The target is the DUF2442 domain-containing protein from Ignavibacteriota.

Target sequence: MNKIIKLVPFDDFQLYVEYSDGLNGKINFSKMLKRKEYKSLNNLEEFRKVRIDNKTKDIIWECGVTMCKNATRNMLILMNEVKSLKLPINL

Starting nanobody: QVQLQESGGGLVQPGGSLRLSCAASGLTSSILAMGWFRQAPGKEREFVAMIDLSGGRADYADSVKGRFTISRDNGKNTVYLQMDSLKPEDTAVYYCAAADGYYSDPSDPRNIDSWGQGTQVTVSS

Predicted starting complex, target first:
């Protein structure tokens, strides 16, 4: 199973995520921070306190917010598919 | 470019203490974690300790847990390794390490982006 191996939080509320198979990208949390389950991360100091949980291997913040590793992966896969379709504009 | 400078190594008797320091300079804004690895003669470089520069969370190798303490200087890219109850098996070159990400396995040296030159710690029996 592919697992998250690297996280990098940025000051614009983006999170870089990299998986063991090389899949990677940045997730923009700016819109997600408006949702109730992510609202406590609308603070850059708290957003930067991110880790990979040793037991679940999900993304977890010190304040207790979590994000499923499989949901994050599916978002990145979709983002990459959209990019590949846009690069060859000759339909 | 990040440069790491260690200091504080030396010769100490078993049961003694040493404090290592590592200062980062250069393009330090990318550094998210700093820590220590060590390499004894004829052995692989092994993990000792790592500290998260944002939240202050620390990880230790089992062999040093309870004896070594990693800490950081407030507002600076300097970390310290307080080594208490030193044993002959702690004899090694100690390398400062810096990472530009939070990795699932901080003990893997392939996840380290910058290394220091090393400082010798010798515990004579």
């Amino acid at each position: 199973m592919n697992k998250i191996i690297k996280l990098v939080p940025f000051d614009d509320f983006q999170l870089y995520v990299e998986y063991s198979d090389g899949l990677n990208g940045k997730i923009n949390f700016s819109k997600m921070l408006k949702r109730k389950e992510y609202k406590s991360l609308n603070n850059l100091e708290e957003f930067r306190k991110v880790r990979i949980d040793n037991k679940t291997k999900d993304i977890i913040w010190e304040c207790g917010v979590t994000m499923c590793k499989n949901a994050t992966r599916n978002m990145l896969i979709l983002m990459n598919e959209v990019k590949s379709l846009k690069l060859p504009i000759n339909l | 470019q990040v440069q790491l400078q260690e200091s504080g190594g030396g010769l100490v008797q078993p049961g003694g203490s040493l404090r290592l320091s590592c200062a980062a300079s250069g393009l330090t804004s990318s550094i998210l974690a700093m820590g220590w690895f060590r390499q004894a003669p004829g052995k692989e470089r092994e993990f000792v300790a790592m500290i998260d520069l944002s939240g202050g969370r620390a990880d230790y190798a089992d062999s040093v847990k309870g004896r070594f303490t990693i800490s950081r200087d407030n507002g600076k890219n300097t970390v310290y390794l307080q080594m208490d109850s030193l044993k002959p098996e702690d004899t090694a070159v100690y390398y400062c390490a810096a990472a530009d990400g939070y990795y699932s396995d901080p003990s893997d040296p392939r996840n380290i982006d910058s290394w220091g030159q090393g400082t010798q710690v010798t515990v004579s029996s």

All structures and binding changes here were predicted by computation, not measured.

The first design made the binder edits Ser54→Glu + Gly55→Trp + Tyr103→Glu (numbered sequentially along each chain). In CDR2, Ser54 had grazed target Arg48 and Lys49, and Gly55 only Lys49, while Tyr103 in CDR3 had packed against and hydrogen-bonded to target Lys6. The edits were flagged for a possible large affinity loss. No reliable pose emerged, so the cause was unclear.

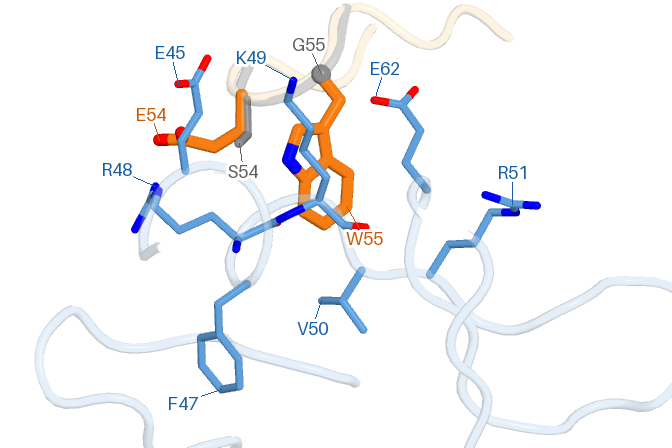
Gly55→Trp + Ser54→Glu overlaid on the parent pose near target Arg48 and Lys49, with old side chains gray, new ones orange and target residues blue. In every panel, a dashed line is a polar contact in that particular model; only those that persist from model to model count as bonds in the text.

Next came Arg57→Phe + Asp100→Asn + Gly101→Pro. Arg57 had rested against the like-charged target Arg51, Asp100 had formed a salt bridge with target Lys6, and Gly101 had skimmed the target strand at Lys6, Leu7 and Val8. Here's what the edits did in the model: they sharply lowered affinity. The binder could not be placed with confidence. Proline may have distorted CDR3, but it was not tested alone.

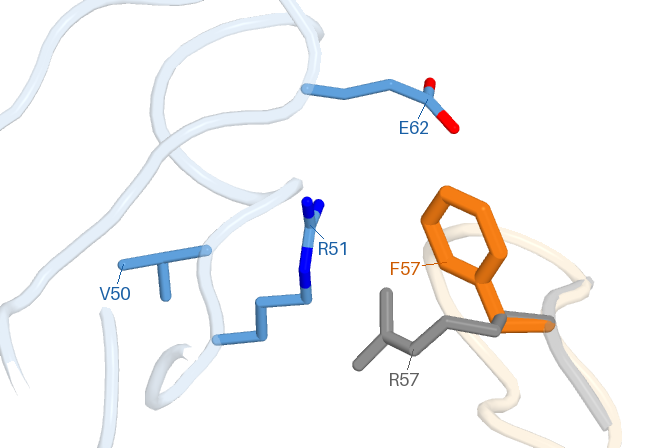
Arg57→Phe overlaid on the parent pose near target Arg51 and Glu62.

Asp100→Glu lengthened the acid that had paired with target Lys6. Introduced into the binder, it gave a predicted affinity that was badly compromised. There was no dependable pose, but since the charge was unchanged, side-chain geometry probably mattered.

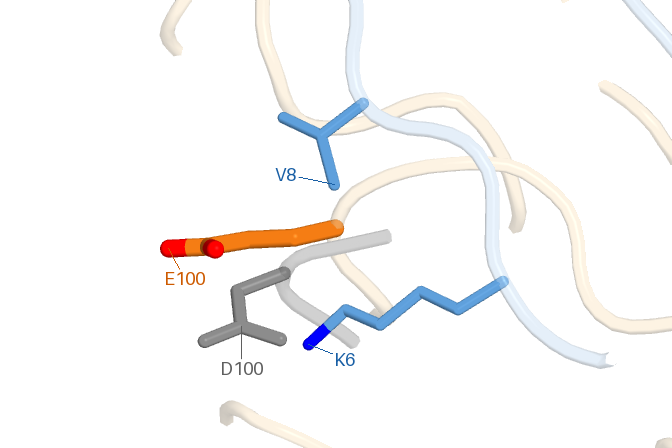
Asp100→Glu beside target Lys6 and Val8.

Ser54→Gln + Gly101→Asp enlarged two small residues, one near target Arg48 and Lys49, the other along the Lys6 strand. Much weaker binding was computed, with no settled pose. Either replacement might have crowded the interface.

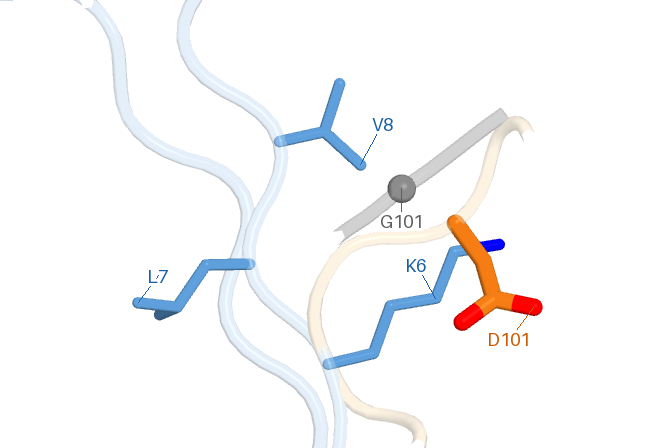
Gly101→Asp overlaid on the parent pose along target Lys6, Leu7 and Val8.

Leu32→Tyr + Tyr102→Lys followed. Leu32 in CDR1 had leaned on target Val8, while Tyr102 had covered target Pro9 and Val50 and made a backbone hydrogen bond with Leu7. Modeling suggested that the binder lost much of its affinity. Its placement was uncertain, though trading an aromatic ring for a charge on that nonpolar patch was a plausible cost.

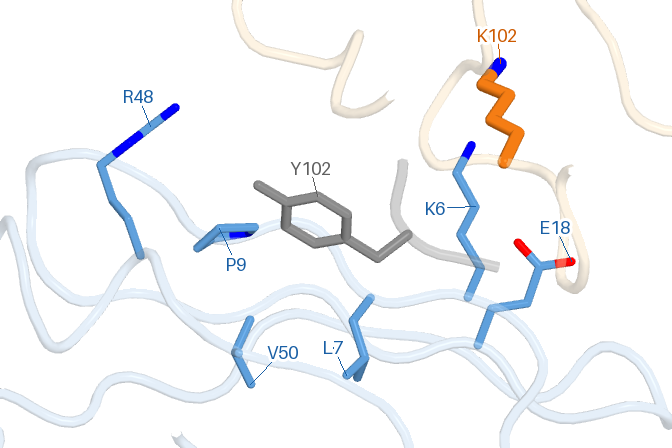
Tyr102→Lys overlaid on the parent pose near target Leu7, Pro9 and Val50.

Asp100→Leu replaced the salt-bridge partner of target Lys6 with a hydrocarbon. This binder was predicted to fall far short of the parent sequence, still the starting nanobody, and it had no convincing pose. Together with the glutamate result, this hinted that position 100 tolerated extra bulk poorly.

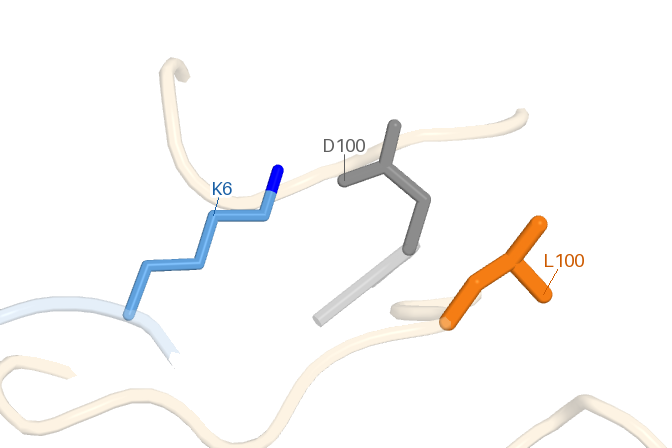
Asp100→Leu beside target Lys6.

Another design combined Ala33→Glu + Asp100→Thr + Ser104→Asp. Ala33 in CDR1 had made no lasting target contact, Asp100 had paired with target Lys6, and Ser104 had held target Ile5 through packing and a backbone hydrogen bond. The flag here was a possible affinity gain, and all three edits entered the parent sequence. Glu33 made no lasting contact either, Thr100 only brushed target Lys6 and Val8, and Asp104 kept serine's interactions. These contacts did not explain the gain, but the salt bridge was evidently dispensable in this combination.

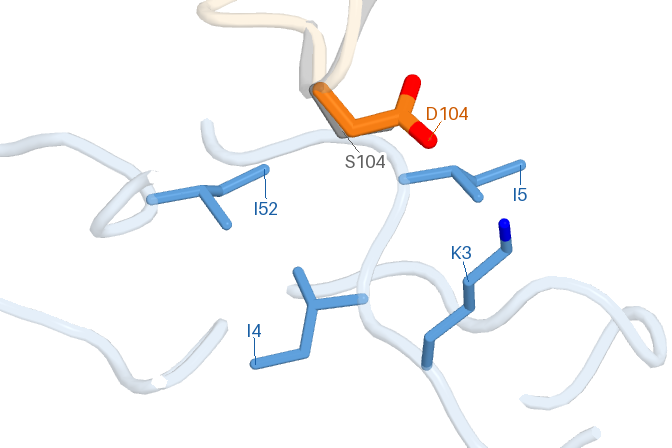
Ser104→Asp near target Lys3, Ile4 and Ile5.

Arg57→Leu + Tyr102→Ser + Asp104→Tyr changed the residues lying on target Arg51, the Pro9/Val50 patch and Ile5, respectively. What this did to the binder was lower its predicted affinity steeply. Both backbone hydrogen bonds survived, and Tyr104 added packing against target Lys3 and Lys57, but Leu57 hardly reached the target. Ser102 met target Arg51 and Ile52 instead of the nonpolar patch, and binder Tyr103 lost its hydrogen bond to target Lys6. Backbone pairing apparently could not make up for the altered side-chain fit.

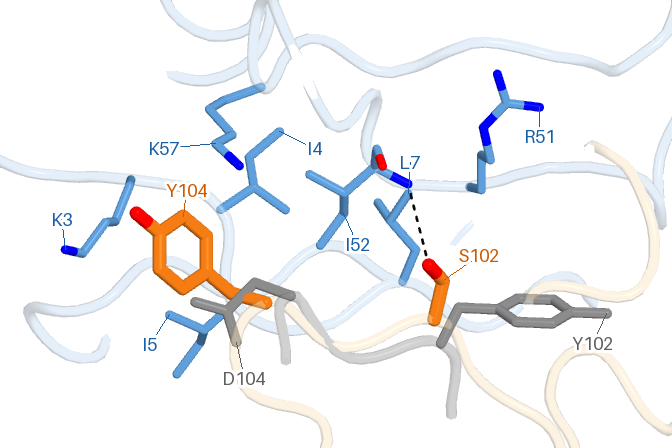
Tyr102→Ser + Asp104→Tyr among target Lys3, Ile5, Leu7, Arg51 and Ile52.

Gly101→Ala added a methyl group where glycine had only skimmed target Lys6, Leu7 and Val8. Once introduced, it gave an improved predicted affinity and was carried forward. Ala101 packed against target Lys6, although binder Leu32 left target Val8 and binder Tyr103 gave up its hydrogen bond to Lys6. The methyl probably filled a small gap or steadied the loop.

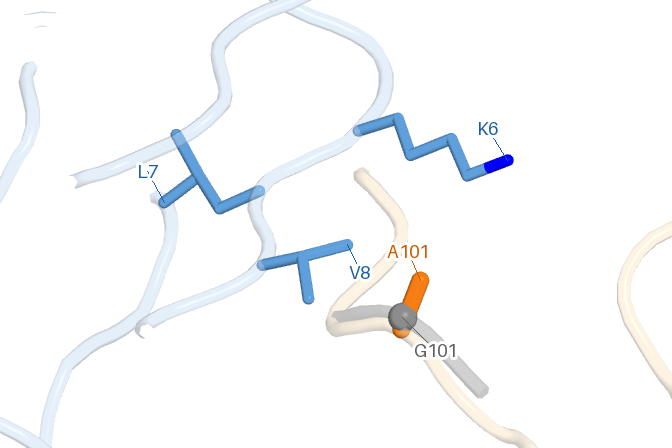
Gly101→Ala along target Lys6, Leu7 and Val8.

Then came Gly55→Ser + Ala58→Thr + Ala101→Gly. Gly55 had lain loosely by target Lys49 and Glu62, Ala58 had lacked a stable target contact, and Ala101 had pressed on target Lys6. Weaker binding was computed for this set. Contacts at 55 and 58 were unchanged, while Gly101 lost the packing and binder Tyr103 regained its hydrogen bond. Given the preceding design, the missing methyl was the likeliest cause.

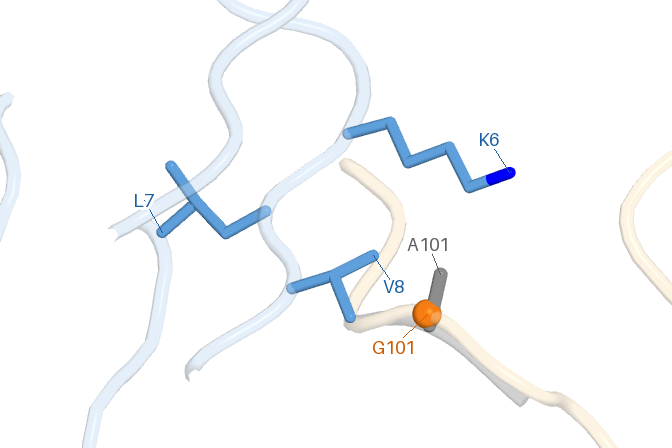
Ala101→Gly along target Lys6, Leu7 and Val8.

Gly55→Glu + Tyr103→Asp put acids in place of the glycine near target Lys49 and Glu62 and the ring lying on target Lys6. Modeling suggested a heavy loss of affinity and offered no trustworthy pose. Both designs with an acid at 103 fared poorly, perhaps because lysine's hydrocarbon stem suited a ring, but both also enlarged position 55.

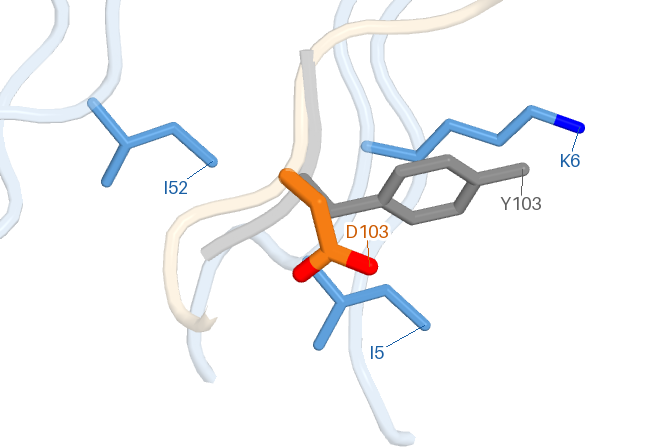
Tyr103→Asp overlaid on the parent pose near target Ile5 and Lys6.

Ser54→Asn + Gly55→Ser altered two CDR2 residues in glancing contact with target Glu45, Arg48, Lys49 and Glu62. This binder was predicted to outbind the parent sequence and took its place. Asn54 hydrogen-bonded to and packed against target Arg48, and Ser55 settled against target Lys49. Slightly larger polar groups seemed to close a gap, though neither edit was tested alone.

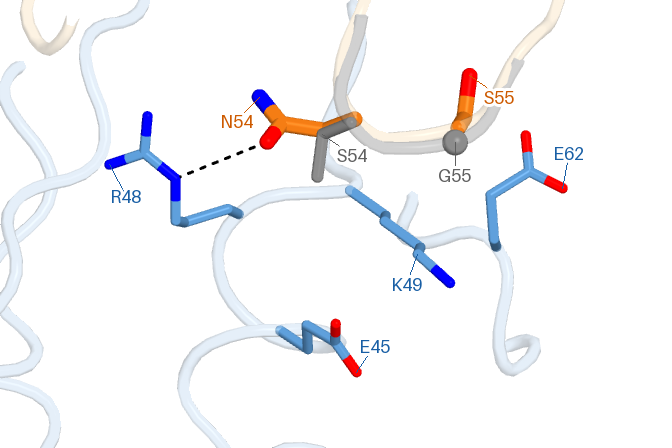
Ser54→Asn + Gly55→Ser beside target Arg48 and Lys49.

Leu32→Phe + Asn54→Asp changed the leucine now resting on target Pro9 and the amide bonded to target Arg48. The pair was flagged for a possible large drop in affinity. Yet Phe32 contacted target Val8, Pro9 and Arg48, and Asp54 formed a salt bridge with that arginine. The contacts did not account for the loss, a reminder that added interactions need not improve a design.

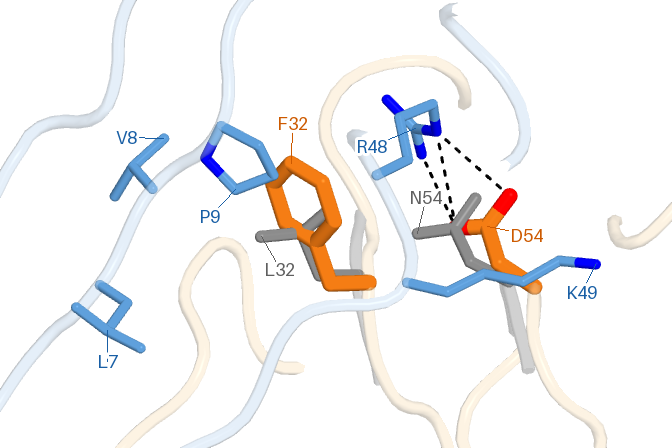
Leu32→Phe + Asn54→Asp near target Val8, Pro9 and Arg48.

Arg57→Asn + Ala101→Tyr replaced the arginine, which lay on target Arg51 and by now also formed a salt bridge with Glu62, and the alanine against target Lys6. Here's what that did: it greatly lowered predicted affinity. Asn57 lost steady contact with the target. Tyr101 still met Lys6, but binder Tyr103 came off it, and the hydrogen bonds from binder Tyr102 and Asp104 to the target backbone at Arg48 and Ile5 disappeared. The bulky ring may have pushed CDR3 out of position, with the lost salt bridge another possible cost.

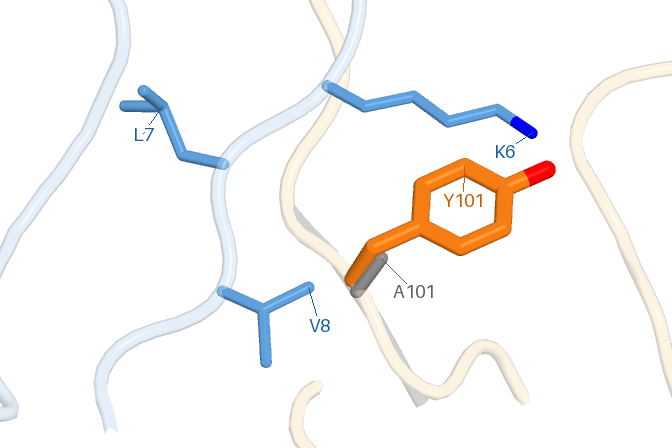
Ala101→Tyr along target Lys6, Leu7 and Val8.

Asn54→Gln + Tyr102→Met + Asp104→Val changed the partner of target Arg48 and both residues paired with the target backbone at Leu7 and Ile5. Introduced together, they left predicted affinity severely compromised. Without a credible pose the cause remained open, although removing the ring from target Pro9 and Val50 was again a suspect.

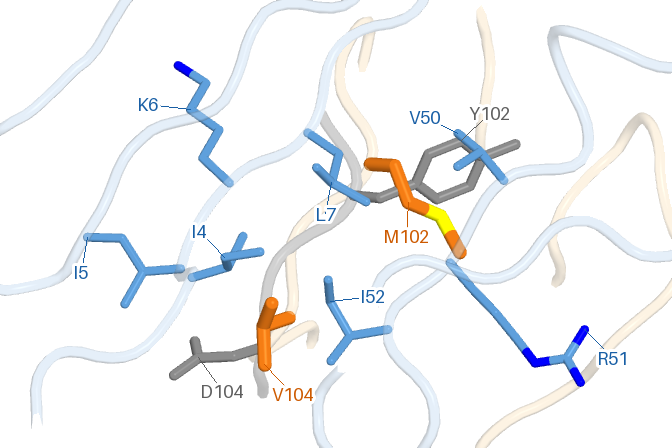
Tyr102→Met + Asp104→Val near target Ile5, Leu7 and Val50.

Asn54→Thr swapped the amide bonded to target Arg48 for a shorter, branched side chain. Weaker binding was computed. Thr54 packed against target Lys49 instead, suggesting that asparagine's hold on Arg48 had been useful.

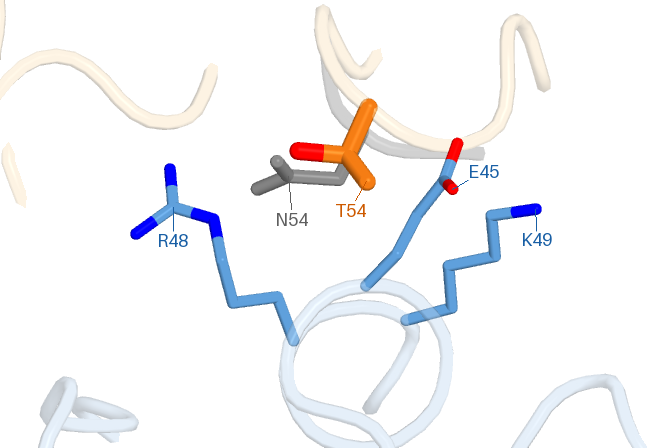
Asn54→Thr near target Glu45, Arg48 and Lys49.

The best design overall carried Ala33→Glu + Ser54→Asn + Gly55→Ser + Asp100→Thr + Gly101→Ala + Ser104→Asp. It had a confidently modeled interface and was predicted to bind far better than the starting nanobody.

Final sequence: QVQLQESGGGLVQPGGSLRLSCAASGLTSSILEMGWFRQAPGKEREFVAMIDLNSGRADYADSVKGRFTISRDNGKNTVYLQMDSLKPEDTAVYYCAAATAYYDDPSDPRNIDSWGQGTQVTVSS

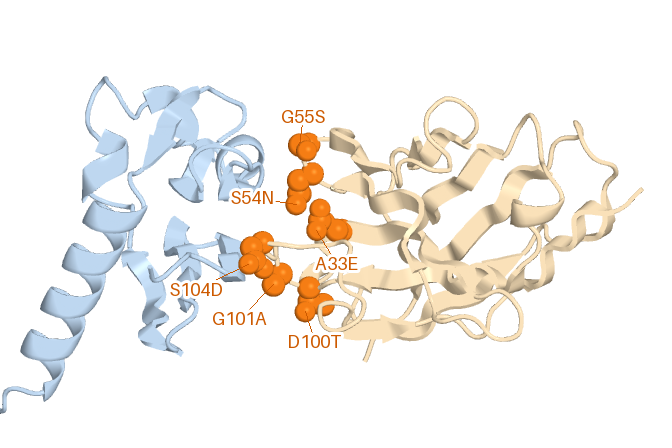
The whole final complex, with the target pale blue, the binder pale orange and side chains that differ from the start as orange spheres.

For this target, the predictions favored a CDR3 whose backbone at 102 and 104 paired with target Leu7 and Ile5. Around that pairing, they preferred tyrosine at 102 over target Pro9 and Val50, and a small alanine at 101 plus tyrosine at 103 against target Lys6. Binder Glu33, Thr100 and Asp104 were supported only as a set. In CDR2, the favored residues were asparagine at 54 for target Arg48, serine at 55 for Lys49 and arginine at 57 for Arg51 and Glu62, while CDR1 kept leucine at 32 on target Pro9.

The predictions argued directly against glutamate or leucine at 100 and threonine at 54. With less certainty, because the edits came in groups, they also argued against large residues at 32, 55 or 101, replacing either interface tyrosine, and adding an acid merely because a target lysine or arginine was nearby.